Interviewer: The target is the regulator of nucleoside diphosphate kinase from Flavobacteriaceae, or one domain of it: MKYDVIIIEKVEYELLKRIVSMAHYYKDSTYRASIEKLRNELDLAKIVSEKKMPKDVVRFNSKVEIATPFSVNKTYQIVTPDQSNIKENKVSILAPMGLALFGYAQGDEVEWEFPTGKNSIKIIGVEQIPKAIKI

The starting nanobody, numbered sequentially like the target, is: QLQLVESGGGLVQPGGSLRLSCAASGFTFFLYAMAWVRQPHGKGLEYIAQISAFNGSTYYSDSVKGRFTISRDNAKNTLYLQMNSLKPEDTAMYYCAKSFSDGEGDFDYKGQGTQVTVSS

Computed backbone of the complex, before any changes:
């Protein structure tokens, strides 16, 4: 993780804490561990103003280009669970992909469990998309 | 040991209907988008339907749109495909597939398949 801690804007911090708190019905121990890891990272997060947000950090509405060992490069937009959309490649922050990428930056590698075993996903691009959630 | 086991295929007349099922195990089913893909004999895979994990949004290829309905039952770890108004060109091996994202067409595992044959 390029910045060592999650760097997050205050409105997005409060939104993410609420979203993560609503995930308490999952029974899978591995998924709960991923949610708890994110909760702990948020407790240590550096909350900054919008002007001080790094441009290369995966945040809400970021378009994230990744490379995997199995497919051509793909671009996803990280969104709230209710905004998921297959045709637009909008992936929920609560999906395993969303949980794994959030708070990382361009150039980072993230460990991922594929059916063939553990491998890494490389974040090769991050584009920030302004969104009304800042209101 | 991830498993996807398809069932419900068979021989049906043109205009008929079939309902395919896919029993999933070895992963947390409700976290992943699920898809149906098909392979006509001697041809490549065709991605035909996908359903999101988080809000139920769906995708259909133009070849099946309006005739096929994808659905899921997260309590039973089961994916479904309702196929109506079947045509001879729907004859194929049908596979259930697990997506690694809620994005279009990104699957990392498929089952053994179930044969659908549409013939008079």
């Amino acid at each position: 993780m390029k910045y060592d801690v999650i760097i997050i804007e205050k409105v997005e911090y409060e939104l993410l804490k609420r979203i993560v708190s609503m995930a308490h019905y999952y029974k899978d121990s591995t998924y709960r561990a991923s949610i708890e890891k994110l909760r702990n990272e948020l407790d240590l997060a550096k909350i900054v103003s919008e002007k001080k947000m790094p441009k290369d950090v995966v945040r809400f509405n970021s378009k994230v280009e990744i490379a995997t060992p199995f497919s051509v490069n793909k671009t996803y937009q990280i969104v709230t669970p209710d905004q998921s959309n297959i045709k637009e490649n909008k992936v929920s922050i609560l999906a395993p992909m969303g949980l794994a990428l959030f708070g990382y930056a361009q150039g980072d590698e993230v460990e991922w469990e594929f059916p063939t075993g553990k491998n890494s996903i490389k974040i090769i691009g991050v584009e920030q998309i302004p969104k009304a959630i800042k209101i | 040991q991830l498993q996807l086991v398809e069932s419900g295929g068979g021989l049906v007349q043109p205009g008929g209907s079939l309902r395919l099922s896919c029993a999933a195990s070895g992963f947390t089913f409700f976290l992943y988008a699920m898809a149906w893909v098909r392979q006509p004999h001697g041809k490549g895979l065709e991605y035909i339907a996908q359903i999101s994990a988080f809000n139920g949004s769906t995708y259909y290829s133009d070849s099946v749109k309006g005739r096929f309905t994808i659905s899921r039952d997260n309590a039973k770890n089961t994916l479904y495909l309702q196929m109506n108004s079947l045509k001879p060109e729907d004859t194929a091996m049908y596979y259930c597939a697990k997506s690694f994202s809620d994005g279009e067409g990104d699957f990392d595992y498929k089952g053994q398949g179930t044969q659908v044959t549409v013939s008079s």

Where does it sit?

Designer: On a surface mixing hydrophobic target residues, including Y31, I86 and P96, with polar D28, K74 and S84. All structures and binding changes here are computed predictions, not observations.

Interviewer: One candidate makes two binder edits, T to I at position 28 and Y to E at position 109. What happens?

Designer: T28 hydrogen-bonds to target D28, and Y109 rests on target P115. Computed binding goes down sharply, leaving no reliable pose. Losing either the threonine hydroxyl or the ring could be responsible.

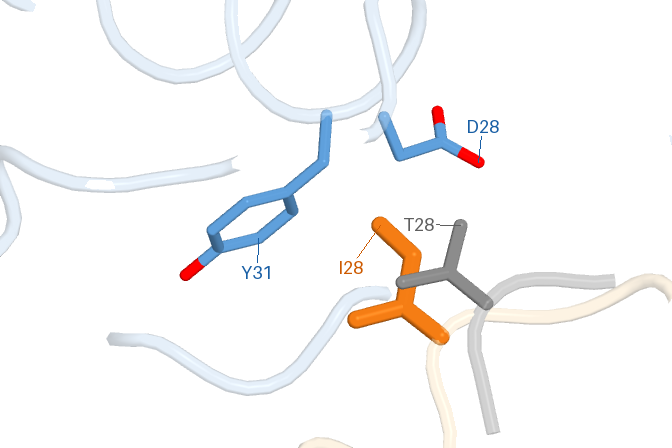
T to I at position 28 near target D28 and Y31, with the old side chain gray, the new orange and the target blue. In every panel, a dashed line is a polar contact in that particular model; the text counts only contacts that most of the models share.

Interviewer: And G to Q at position 103?

Designer: G103 grazes target Y76, I86, N89 and V91. The edit is expected to hurt badly. Placement becomes uncertain, perhaps because glutamine lacks room.

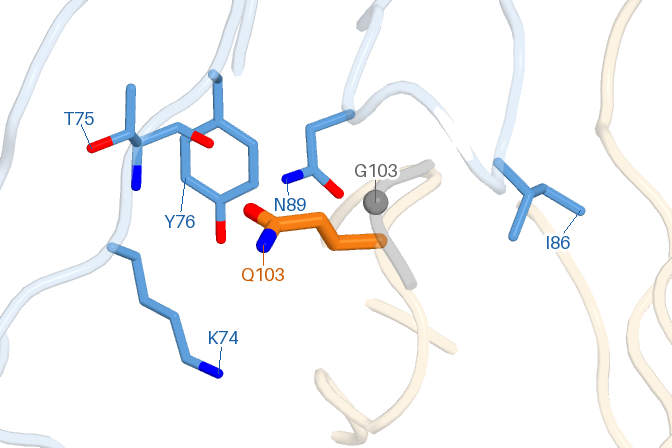
G to Q at position 103, near target Y76, I86 and N89.

Interviewer: T to E at position 58, with D to T at position 108?

Designer: T58 brushes target I86, while D108 lies against target P115. Predicted affinity is far lower. There is no dependable structure, and neither edit can be singled out.

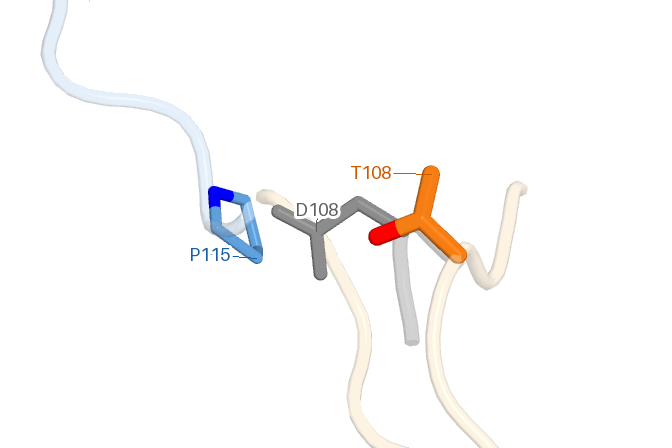
D to T at position 108, beside target P115.

Interviewer: L to R at position 31, plus S to Q at position 57?

Designer: L31 sits against target Y31 and P96; S57 skims target S84, N85 and I86. The pair is predicted to be harmful, with no settled pose. Arginine's charge may suit that hydrophobic patch poorly.

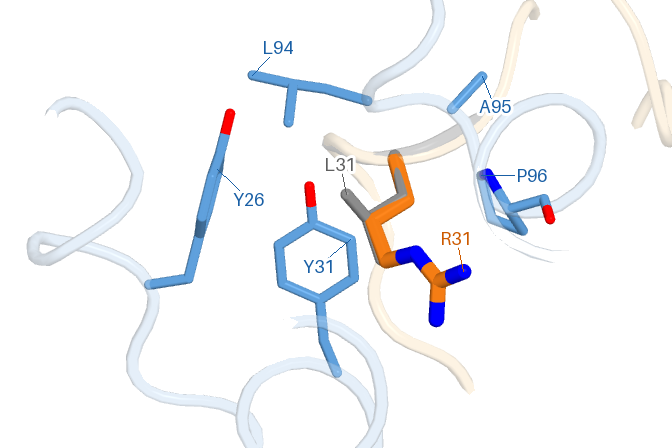
L to R at position 31, overlaid on the earlier pose near target Y31 and P96.

Interviewer: What about Y to E at position 32 and E to Y at position 104?

Designer: Y32 contacts target P96. E104 touches target I86, and its backbone hydrogen-bonds to target K74 and N89. The modelled interaction gets weaker and its geometry unclear, possibly because a charge replaces the ring against proline.

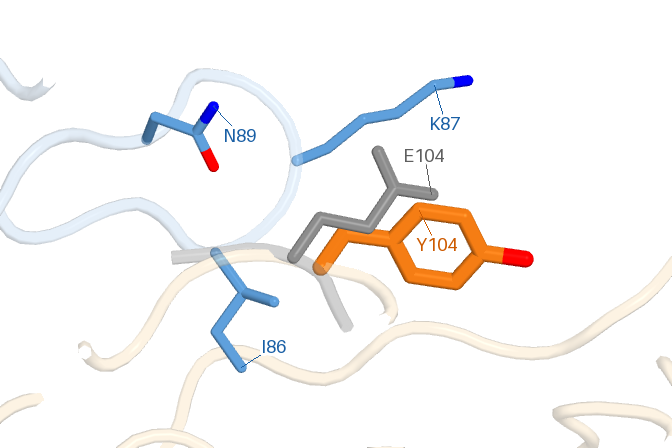
E to Y at position 104, near target I86, K87 and N89.

Interviewer: D to E at position 102?

Designer: D102 hydrogen-bonds to target S84 and touches target V91. Computed binding goes up, making this the current lead. Glutamate keeps the V91 contact but loses the hydrogen bond, so the contacts don't explain the gain.

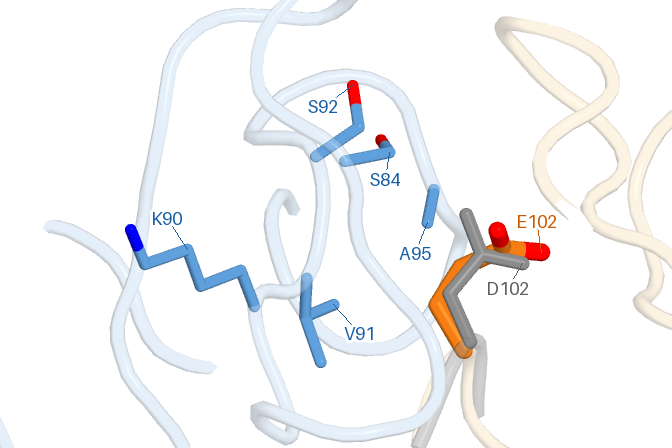
D to E at position 102, near target S84 and V91.

Interviewer: On that background, L to V at position 31 and D to Y at position 106?

Designer: L31 meets target Y31 and P96. D106 forms a salt bridge with target K74 and a hydrogen bond with target Y76. Predicted affinity is much lower, without a trustworthy pose. Removing the charge that pairs with K74 is a plausible cause.

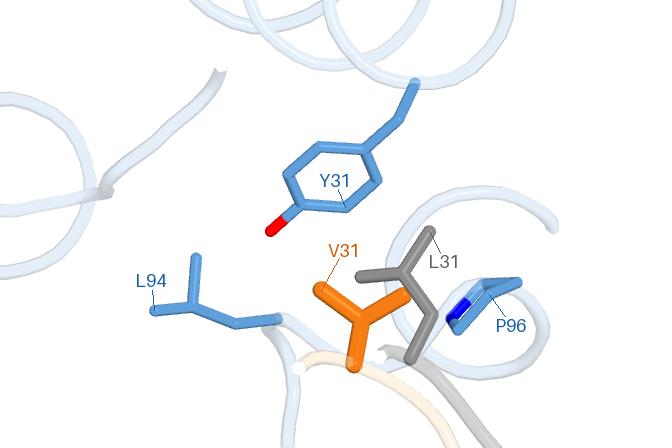
L to V at position 31, near target Y31, L94 and P96.

Interviewer: S to T at position 57?

Designer: S57 lies at the fringe, by target S84, N85 and I86. This is expected to hurt. Threonine only brushes S84 and N85. Despite gains elsewhere, binder S52 and N55 lose packing against target I86 and S84, suggesting the extra methyl shifts their loop.

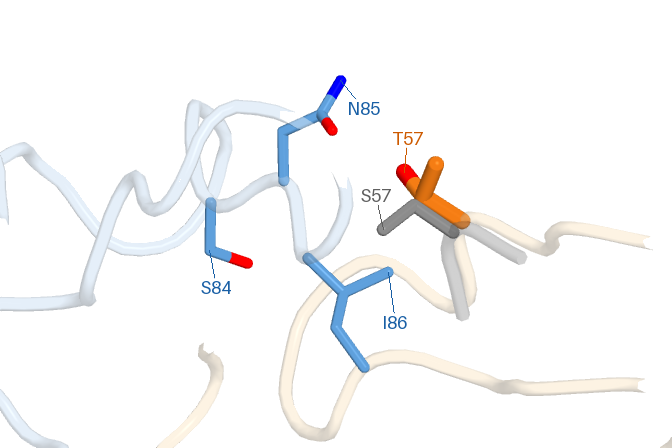
S to T at position 57, beside target S84, N85 and I86.

Interviewer: Y to L at position 32?

Designer: Y32 leans on target P96. Computed binding drops steeply, and no clear pose emerges. Leucine is hydrophobic too, so the aromatic ring itself probably matters.

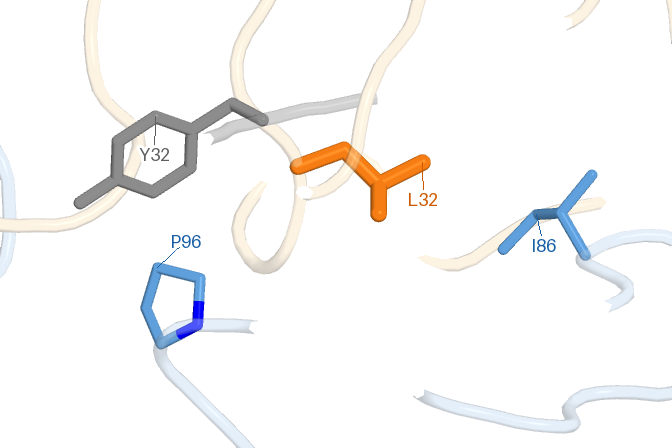
Y to L at position 32, near target I86 and P96.

Interviewer: And F to L at position 54?

Designer: F54 covers target S92, L94 and A95. The edit is predicted to be very harmful. The arrangement is unresolved, but leucine may be too small to span that surface.

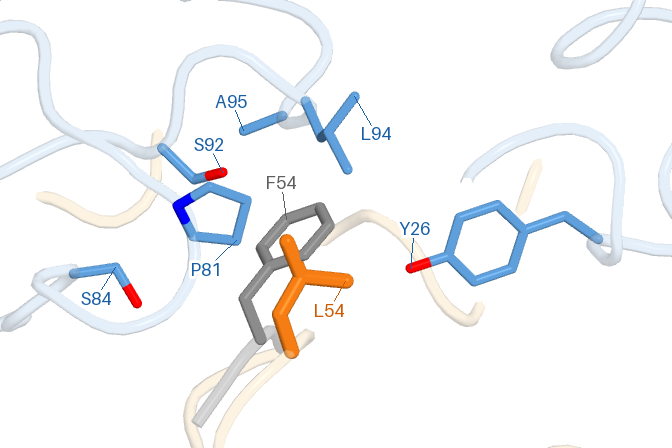
F to L at position 54, near target S92, L94 and A95.

Interviewer: L to F at position 31?

Designer: Leucine nestles against target Y31 and P96. With phenylalanine, predicted affinity is lower and the placement doubtful. The ring may crowd this spot.

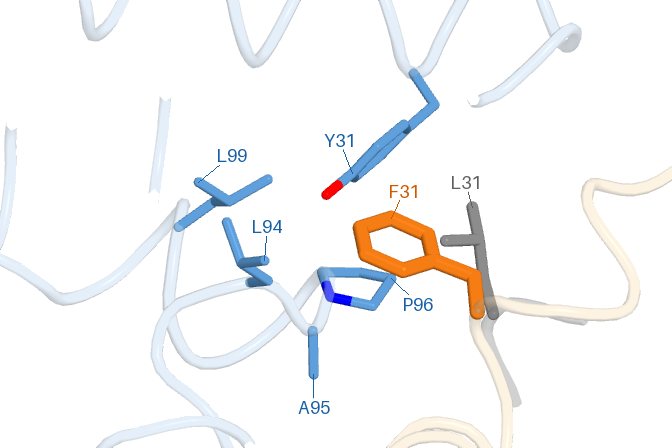
L to F at position 31, near target Y31 and P96.

Interviewer: L to V at position 31, now with S to N at position 52?

Designer: L31 has those same partners, and S52 touches target I86. The modelled interaction gets stronger, so both edits join the current lead. Both new residues preserve the packing. Binder N52 and N55 gain hydrogen bonds to target S84, while E102 reaches target A95 and bonds to the backbone of target S92. That network may explain the gain, though neither edit is isolated.

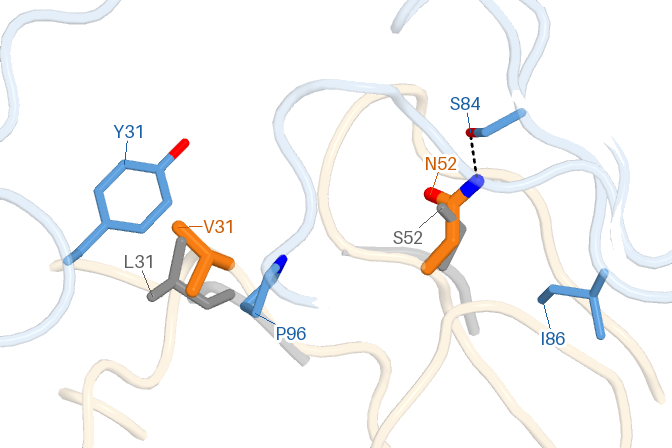
L to V at position 31 and S to N at position 52, with target Y31, S84, I86 and P96.

Interviewer: S to W at position 57, and S to F at position 101?

Designer: S57 grazes target S84 and I86; S101 contacts target Y76 and M97. Computed binding falls a long way. Yet tryptophan reaches target N85, and phenylalanine adds target I66, T68 and F114. Binder Q50 loses target I86 and N52's hydrogen bonds rearrange, so the bulk may distort the fit.

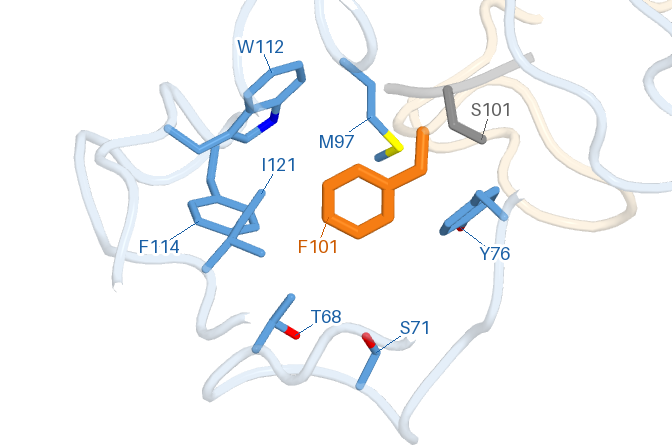
S to F at position 101, among target T68, Y76, M97 and F114.

Interviewer: N to L at position 55, with D to M at position 108?

Designer: N55 hydrogen-bonds to target S84, and D108 meets target F70 and P115. These edits are expected to hurt greatly. No convincing pose remains, and leucine's inability to make side-chain hydrogen bonds may contribute.

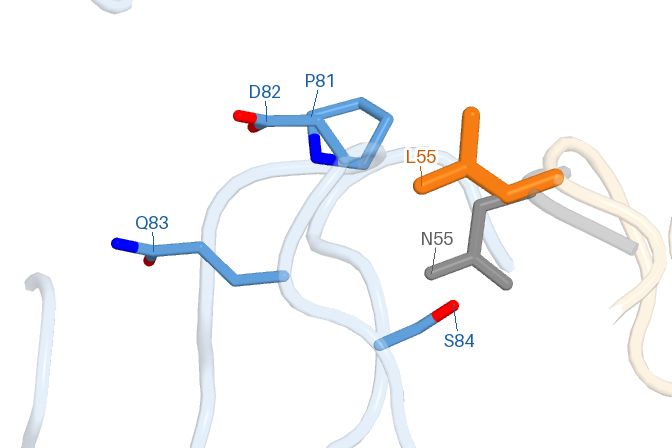
N to L at position 55, overlaid on the earlier pose near target D82 and S84.

Interviewer: A to S at position 33?

Designer: A33 has no consistent target contact. Serine is predicted to be helpful and is kept. It lightly touches target I86, while binder F100 gains target T68 and binder Y59 loses I86. The benefit may be indirect.

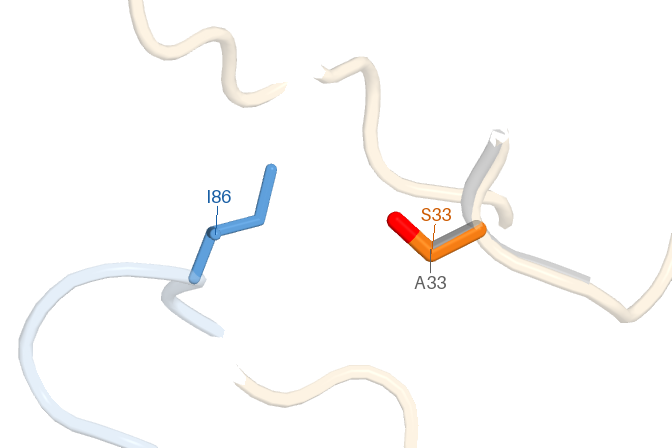
A to S at position 33, beside target I86.

Interviewer: Which candidate ranks highest overall?

Designer: The one carrying V31, S33, N52 and E102, with far higher predicted affinity than the start: QLQLVESGGGLVQPGGSLRLSCAASGFTFFVYSMAWVRQPHGKGLEYIAQINAFNGSTYYSDSVKGRFTISRDNAKNTLYLQMNSLKPEDTAMYYCAKSFSEGEGDFDYKGQGTQVTVSS

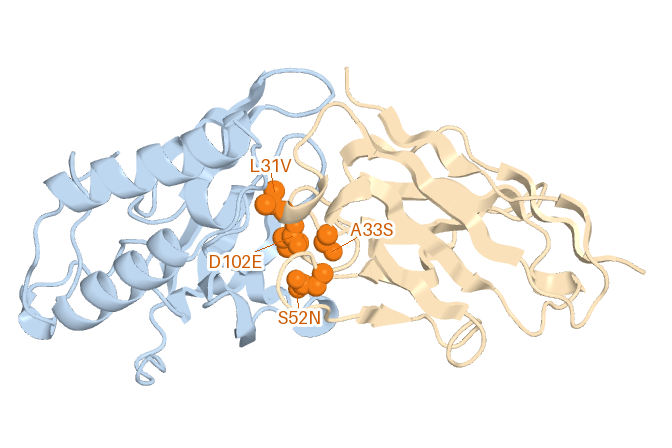
The final complex, with the target pale blue, the binder pale orange and side chains differing from the start as orange spheres.

Interviewer: What does this target want from a binder?

Designer: The predictions favor aromatic rings at binder positions 32 and 54, against target P96 and the L94 patch, and a compact hydrophobic residue at 31. They favor asparagines at 52 and 55 to hydrogen-bond around target S84, glutamate at 102 and serine at 33. Keeping T28 opposite target D28, D106 paired with target K74, and D108 and Y109 on target P115 also looks useful, though that evidence comes from paired edits. They disfavor enlarging positions 31, 57 and 103, and possibly 101, where more contact need not mean a better fit.